Designing an antibody Fv against TraA

The target was the TraA protein from Actinomycetes, possibly a single domain of it. The site consisted of a loop carrying a tryptophan and the helical surface beside it.

The target sequence was: MSLILGEPTFTKTSEIRDYCENGRKLIRPLANEFRIASEELKAALKEIPGQSPWLLGADSKVRAMIVAKHLEHAAEGVEATCAGLIRTWLSFDKHFLQDMKKSKRAFDIKG

The starting Fv was: VH: EVQLVESGGGLVQPGGSLRLSCAASGYDFEDHYNHWVRQAPGKGLEWVGMIVALIKDTRFNPNFKDRFTISADTSKNTAYLQMNSLRAEDTAVYYCATLGPSISTIDYWGQGTLVTVSS VL: DIQMTQSPSSLSASVGDRVTITCKSSQSLYFSRSGKNFLAWYQQKPGKAPKLLIYWASTLFSGVPSRFSGSGSGTDFTLTISSLQPEDFATYYCQQLYSLPATFGQGTKVEIK

Predicted starting complex, target first:
């Protein structure tokens, strides 16, 4: 089984940045796709006739909103994951690159 | 296993307020209807209202509109019943209860919490 | 609101007796799209929460003894206990969930004779 983003071998600053950016680029479109799918799913499920008279037969509409909400939450999860990838790069810059600007040779020696 | 635990009952004077809590576990709390049902001493059962926390859909028995509100905190798996302008006839055991995927039944009940409204 | 009327209000019976409780609704509880009657029966013992026995008028809830049965359609419903056991002395409620607000019958107390 191969890794979708390739093997994570980090020997240069650019490899860290590129991994985070490539991961973000790969998954970020799914946020919008899941939102579109959520609305389509809600619309399709609302067309199913309710099997209970409760809520004047609107019980399937309520259930459709419940089911579709989980897909909206999945879209939010994609956005949070993308934010995490951005924060990984920013955290590396904050915690390591400031020190490496003082001693430029150390990271270059390692790769 | 499904568990529902009510709390917040007690003695209160007419015109007072109380907030009841229902801590839920053992099921996907936000995904289900969560009900409040009450029972006055020596009397039958009366449906108060319900909420689906995930979509914030709340329904009430008209008898309690304007005096009672239902809310939920999904991070705590807890439903709330805020009771205001309490009257002697609001004295009852208050149960929280939940439906499974079907809205035609109430499957699981808590043990209830007693509210006494007396001067 | 749909009014639910139970009969009798109380009864006395012995272990082994056949017990019948009736429930009448002010409107039909039958929903043609699903073919179901939206009526449930509950058992409640003193100091305890109600327990579901029967839903959709005649469907036995999981774990409920087979001596319990429900029948009826439309506006007239019956709970039957075929052979009363010591643990069956309780109050029984019917409940409609055809329309909001959900409403319950006034209860039927089954006592030891």
């Amino acid at each position: 089984m191969s890794l979708i983003l390739g093997e994570p071998t980090f020997t240069k600053t650019s490899e860290i940045r590129d991994y985070c950016e490539n991961g973000r680029k790969l998954i970020r479109p799914l946020a919008n796709e899941f939102r579109i799918a959520s609305e389509e799913l809600k619309a399709a499920l609302k067309e199913i006739p309710g099997q209970s008279p409760w809520l004047l037969g609107a019980d399937s509409k309520v259930r459709a909103m419940i089911v579709a909400k989980h897909l909206e939450h999945a879209a939010e999860g994609v956005e949070a994951t993308c934010a995490g990838l951005i924060r990984t790069w920013l955290s590396f810059d904050k915690h390591f690159l400031q020190d490496m600007k003082k001693s430029k040779r150390a990271f270059d020696i390692k790769g | 296993e499904v568990q529902l635990v009510e709390s917040g009952g007690g003695l209160v004077q007419p015109g007072g307020s109380l907030r009841l809590s229902c801590a839920a576990s053992g099921y996907d709390f936000e995904d289900h209807y969560n009900h409040w049902v009450r029972q006055a001493p020596g009397k039958g059962l009366e449906w108060v209202g319900m909420i689906v926390a995930l979509i914030k859909d709340t329904r009430f028995n008209p008898n309690f509109k304007d005096r009672f509100t239902i809310s939920a905190d999904t991070s705590k798996n807890t439903a709330y019943l805020q009771m205001n302008s309490l009257r002697a006839e609001d004295t009852a055991v208050y149960y929280c209860a939940t439906l499974g995927p079907s809205i035609s039944t109430i499957d699981y009940w808590g043990q209830g919490t007693l509210v006494t409204v007396s001067s | 609101d749909i009014q639910m009327t139970q009969s009798p209000s109380s009864l006395s019976a012995s272990v082994g007796d056949r017990v019948t409780i009736t429930c009448k609704s002010s409107q039909s509880l039958y929903f043609s799209r699903s073919g179901k009657n939206f009526l449930a029966w509950y058992q409640q013992k003193p100091g305890k929460a109600p327990k579901l026995l029967i839903y959709w008028a005649s469907t036995l809830f999981s774990g409920v003894p087979s001596r319990f049965s429900g029948s009826g359609s439309g506006t007239d419903f019956t709970l039957t206990i075929s052979s009363l056991q010591p643990e069956d002395f309780a109050t029984y409620y019917c409940q409609q969930l055809y329309s909001l607000p959900a409403t319950f019958g006034q209860g039927t107390k089954v006592e030891i004779k």

Every structure and binding outcome here was predicted by computation, and none was measured. Binder residues carry H: or L: for the heavy or light chain and are numbered sequentially along each; target residues have no prefix. Each candidate was made from the best design so far, the parent sequence.

The first candidate was H:I55→S/L:F31→L. The isoleucine had rested on helix residues M65 and I66, and the phenylalanine on loop residues Q51, S52 and P53. When binding was assessed, the variant was predicted to bind less strongly than the parent sequence. It could not be placed reliably on the target, so lost hydrophobic contact was only a plausible explanation.

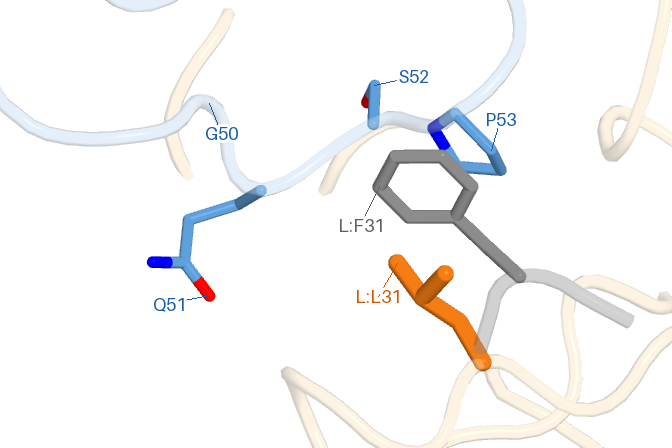
L:F31→L beside G50, Q51, S52 and P53, with the old side chain gray, the new one orange and target residues blue. Throughout, dashed lines are the polar contacts of just the one model drawn; the text follows the consensus of the predictions, so the two can differ.

H:I55→Y/L:F31→W put larger side chains at those same helix and loop contacts. With these swapped in, the Fv ended up a weaker predicted binder. Again no dependable arrangement emerged, leaving no contacts to explain the result.

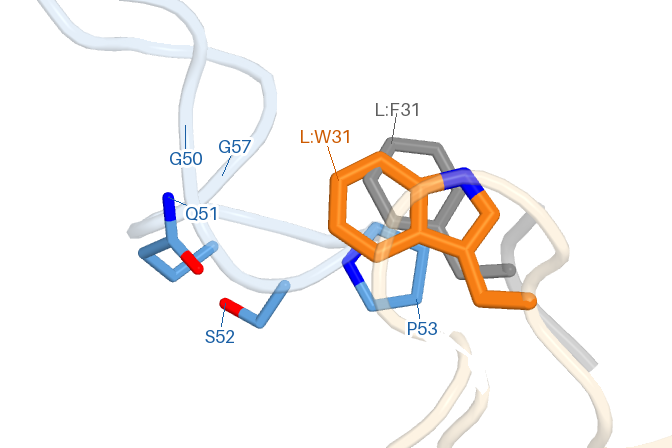
L:F31→W beside target residues G50 to P53 and G57.

Next came H:D31→E/H:H32→N. The aspartate had hydrogen-bonded to H70, while the histidine had no lasting contact. Introduced into the binder, the pair improved predicted affinity and was carried forward. H:E31 kept the hydrogen bond and also lay against I66 and H70, probably helped by its extra methylene; H:N32 stayed off the target. Elsewhere, the H:I103 backbone gained a hydrogen bond to W54, although some packing around W54 and L55 was lost.

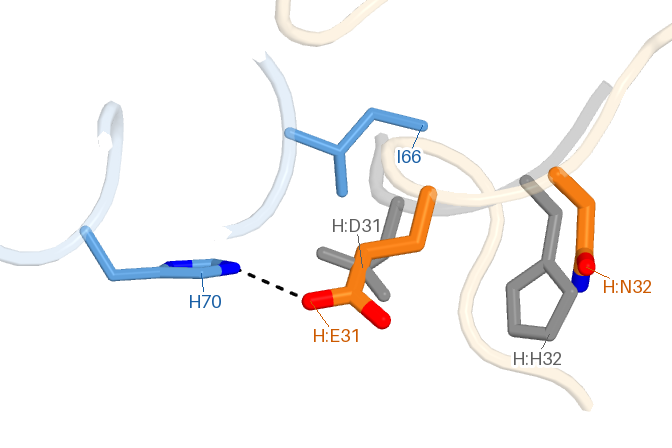
H:D31→E/H:H32→N with target residues I66 and H70.

In H:D57→F/H:P101→H/H:S104→D/L:L97→T, the old aspartate had grazed V62, the leucine had leaned on W54, and the other two had no steady partner. This candidate was computed to bind more strongly and became the parent sequence. H:F57 settled against V62, plausibly because a ring suits that nonpolar side chain better than a carboxylate. H:H101 made no stable contact, H:D104 only brushed S52, and L:T97 scarcely reached W54, which also lost its H:M50 contact and H:I103 hydrogen bond. No single change could be credited.

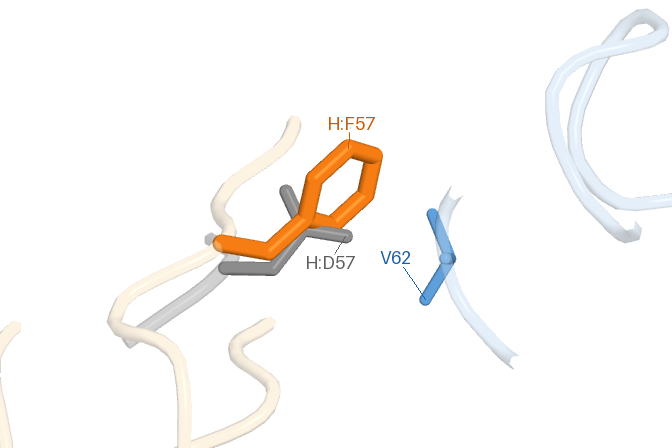
H:D57→F beside target residue V62.

H:E31→R/H:Y33→Q replaced the glutamate at I66 and H70, and a tyrosine then lying on L55 and V62. The swap left a far weaker binder in the prediction. H:R31 preserved the glutamate's contacts, whereas H:Q33 traded the ring's packing for a hydrogen bond to W54. Losing the ring seemed the likelier cause, though the charge reversal could have contributed.

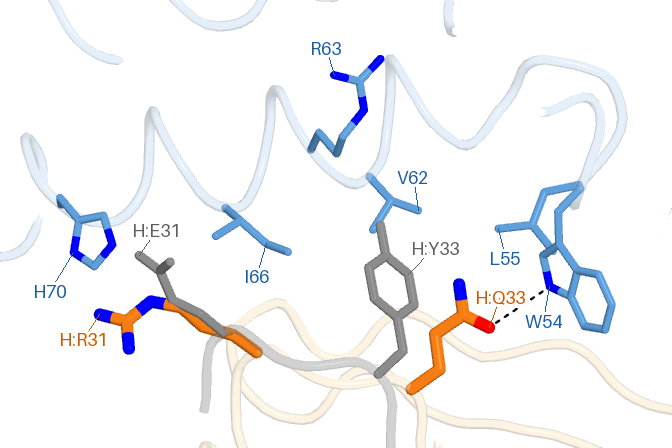
H:E31→R/H:Y33→Q among target residues W54, L55, V62, R63, I66 and H70.

H:E31→G/H:F57→G changed the side chains meeting I66 and H70 in one place and V62 in another. Together, the glycines severely compromised modelled affinity. H:G31 hardly met I66, and H:G57 had no consistent contact. The missing side chains, and perhaps added backbone flexibility, probably accounted for the loss.

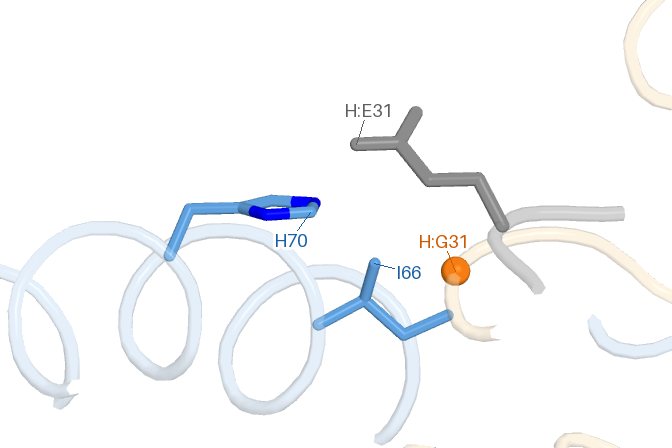
H:E31→G with target residues I66 and H70.

In the light chain, L:F38→Y/L:Y98→M altered two rings that touched P53, the first also touching S52. The variant was predicted to bind about as strongly as the parent sequence, which was retained. Both new residues still met P53. L:Y38 hydrogen-bonded to the Q51 backbone and H:D104 formed a salt bridge with R63, but L:S34 let go of Q51, so gains and losses may have cancelled.

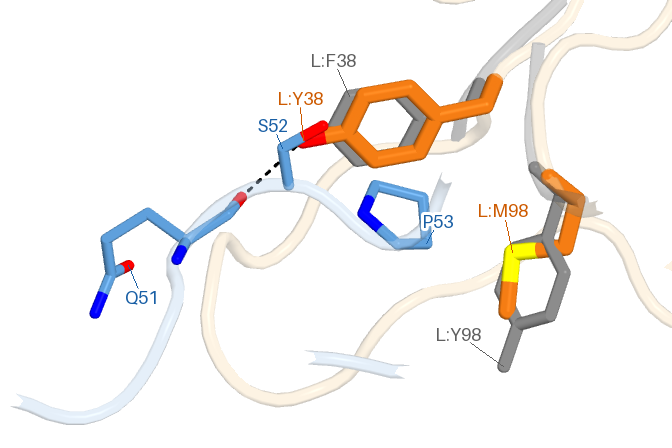
L:F38→Y/L:Y98→M beside target residues Q51, S52 and P53.

The next candidate was H:N34→Q/H:L99→P/L:F31→Y/L:T97→W. Beforehand, the asparagine had no regular partner, the leucine pressed on W54, the phenylalanine covered Q51 to P53, and the threonine skimmed W54. With these swapped in, predicted binding ended up much like that of the parent sequence, and the changes were not kept. H:P99 left W54, but L:W97 lay against it and H:D104 hydrogen-bonded to it, possibly compensating. L:Y31 held Q51 and P53, L:S34 lost Q51, and H:Q34 remained uninvolved.

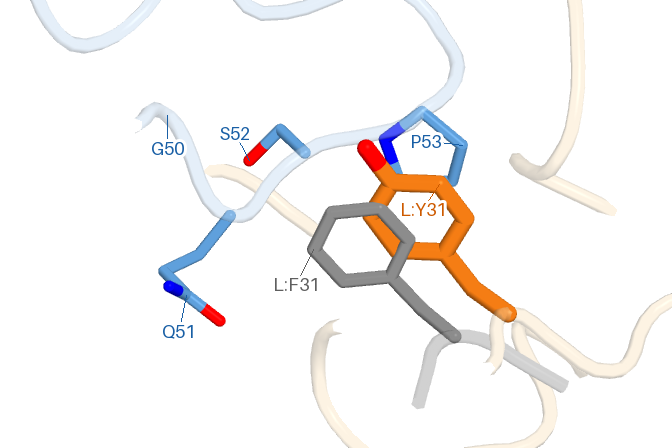
L:F31→Y beside target residues G50 to P53.

H:L99→M/L:A102→F changed that same leucine on W54 and an alanine with no steady contact. Introduced together, they gave a better computed affinity, and this became the parent sequence. Both H:M99 and L:F102 nestled against W54, H:D104 hydrogen-bonded to it, and H:H101 reached R63. A flexible methionine and an added ring probably enclosed the indole more fully, although neither was tried alone.

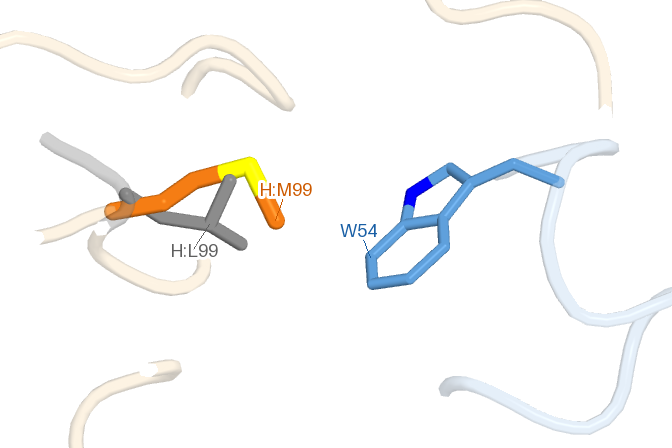
H:L99→M beside target residue W54.

H:L54→Y/L:Y98→R replaced a leucine lying across I66, K69 and H70, and the tyrosine on P53. This variant was expected to bind less strongly than the parent sequence. Yet H:Y54 kept the leucine's partners and added hydrogen bonds with K69, H70 and H73, while L:R98 retained P53 and a backbone hydrogen bond with W54. Although L:F31 slipped off S52, the contacts did not readily explain the decline.

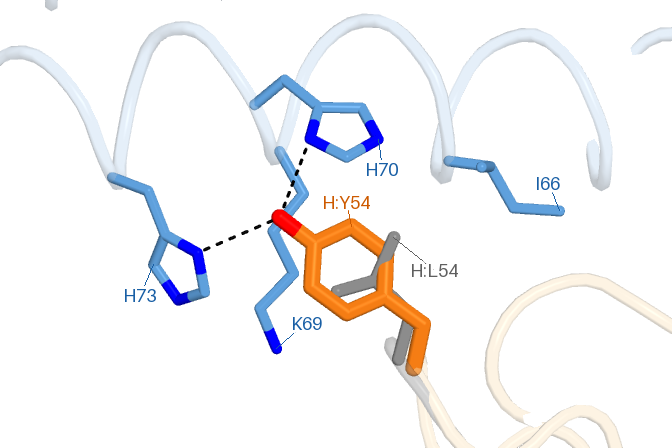
H:L54→Y with target residues I66, K69, H70 and H73.

In H:F57→Y/H:M99→P/H:H101→Y/L:T59→N, the phenylalanine had touched L55 and V62, the methionine W54, the histidine R63, and the threonine nothing consistently. Swapping these in produced a weaker predicted binder. H:Y57 held only V62, and the other new residues made no lasting contact. H:I103 gained contact with W54, but perhaps too little to offset the packing lost.

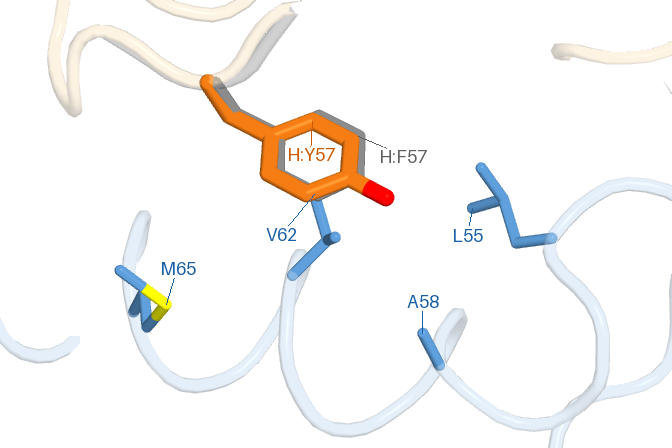
H:F57→Y among target residues L55, A58, V62 and M65.

Then came H:Y33→V/H:L54→V/H:I55→L/L:Y98→I. H:Y33 had spanned W54, L55 and V62, H:L54 and H:I55 had shared the helix between M65 and H70, and L:Y98 had met P53 and W54. With these changes, predicted affinity fell sharply. H:V33 kept only W54, H:V54 lost H70, and H:L55 lost K69, while L:I98 preserved its contacts. The shorter or differently branched heavy-chain residues apparently covered less of the site.

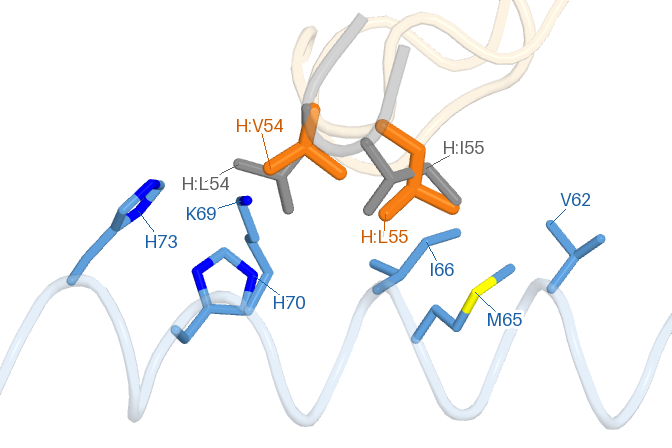
H:L54→V/H:I55→L against target residues V62, M65, I66, K69, H70 and H73.

H:Y33→E/L:F38→M exchanged the tyrosine on W54, L55 and V62 and the phenylalanine on S52 and P53. The candidate was modelled as binding less strongly than the parent sequence. H:E33 touched only W54, L:M38 only P53, and the hydrogen bond from H:D104 to W54 disappeared. A carboxylate was probably a poor substitute for a ring on this nonpolar patch.

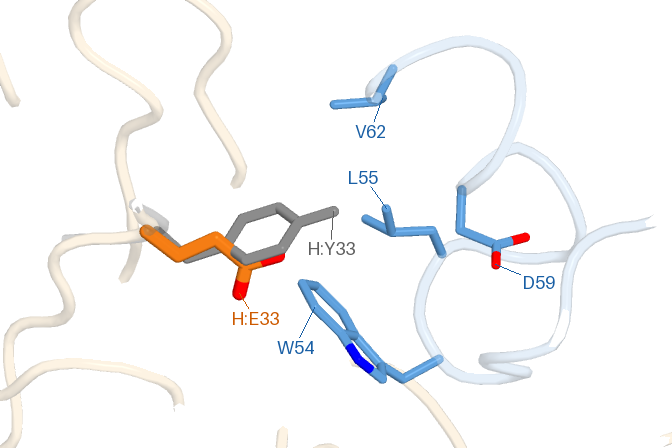
H:Y33→E among target residues W54, L55, D59 and V62.

H:L54→T/L:S34→Y changed the leucine on I66, K69 and H70 and a serine that just reached Q51. With this pair, the Fv ended up a weaker binder by prediction. L:Y34 rested on Q51, but H:T54 missed H70, H:Y33 lost V62, and L:F31 lost S52. Threonine, like valine, may have been too short there.

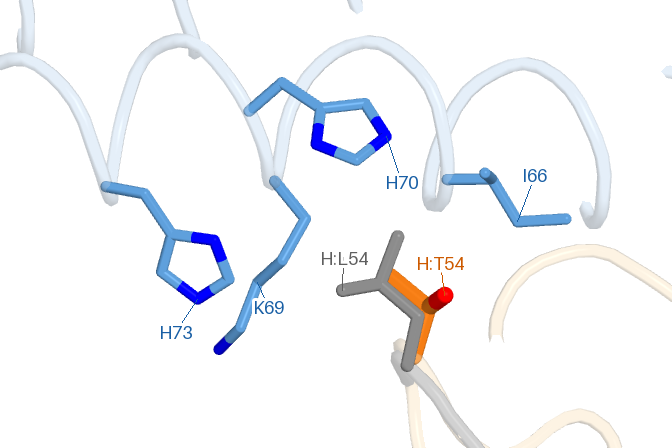
H:L54→T with target residues I66, K69, H70 and H73.

The best design overall combined H:D31→E/H:H32→N/H:D57→F/H:L99→M/H:P101→H/H:S104→D/L:L97→T/L:A102→F. It was predicted to bind far better than the start, with moderate confidence in its interface.

Its sequence was: VH: EVQLVESGGGLVQPGGSLRLSCAASGYDFEENYNHWVRQAPGKGLEWVGMIVALIKFTRFNPNFKDRFTISADTSKNTAYLQMNSLRAEDTAVYYCATMGHSIDTIDYWGQGTLVTVSS VL: DIQMTQSPSSLSASVGDRVTITCKSSQSLYFSRSGKNFLAWYQQKPGKAPKLLIYWASTLFSGVPSRFSGSGSGTDFTLTISSLQPEDFATYYCQQTYSLPFTFGQGTKVEIK

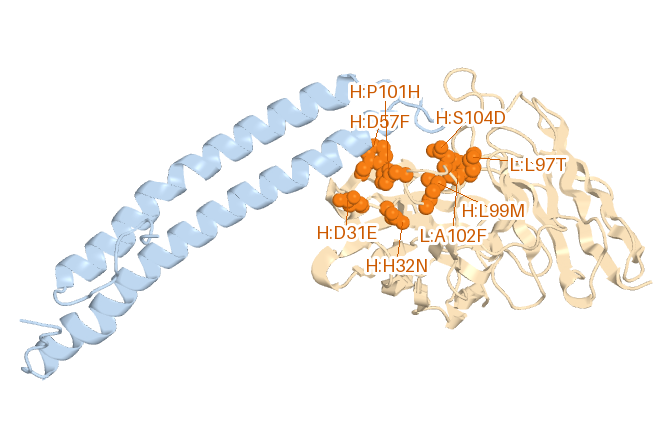
The whole final complex, with the target pale blue, the binder pale orange and side chains differing from the start as orange spheres.

Taken together, the predictions favored surrounding W54 with nonpolar side chains, here H:M99, L:L100 and L:F102, with H:D104 as a hydrogen-bond partner. They favored rings at H:Y33 and H:F57 across L55 and V62, and at L:F31 and L:F38 along the loop. On the helix, they favored aliphatic H:V52, H:L54 and H:I55 around I66, with H:E31 reaching H70. Because changes always came in groups, these preferences remained inferences. The things to avoid were small or polar replacements for H:Y33, glycines in place of H:E31 and H:F57, and reshaping H:L54 or H:I55, even when that added hydrogen bonds.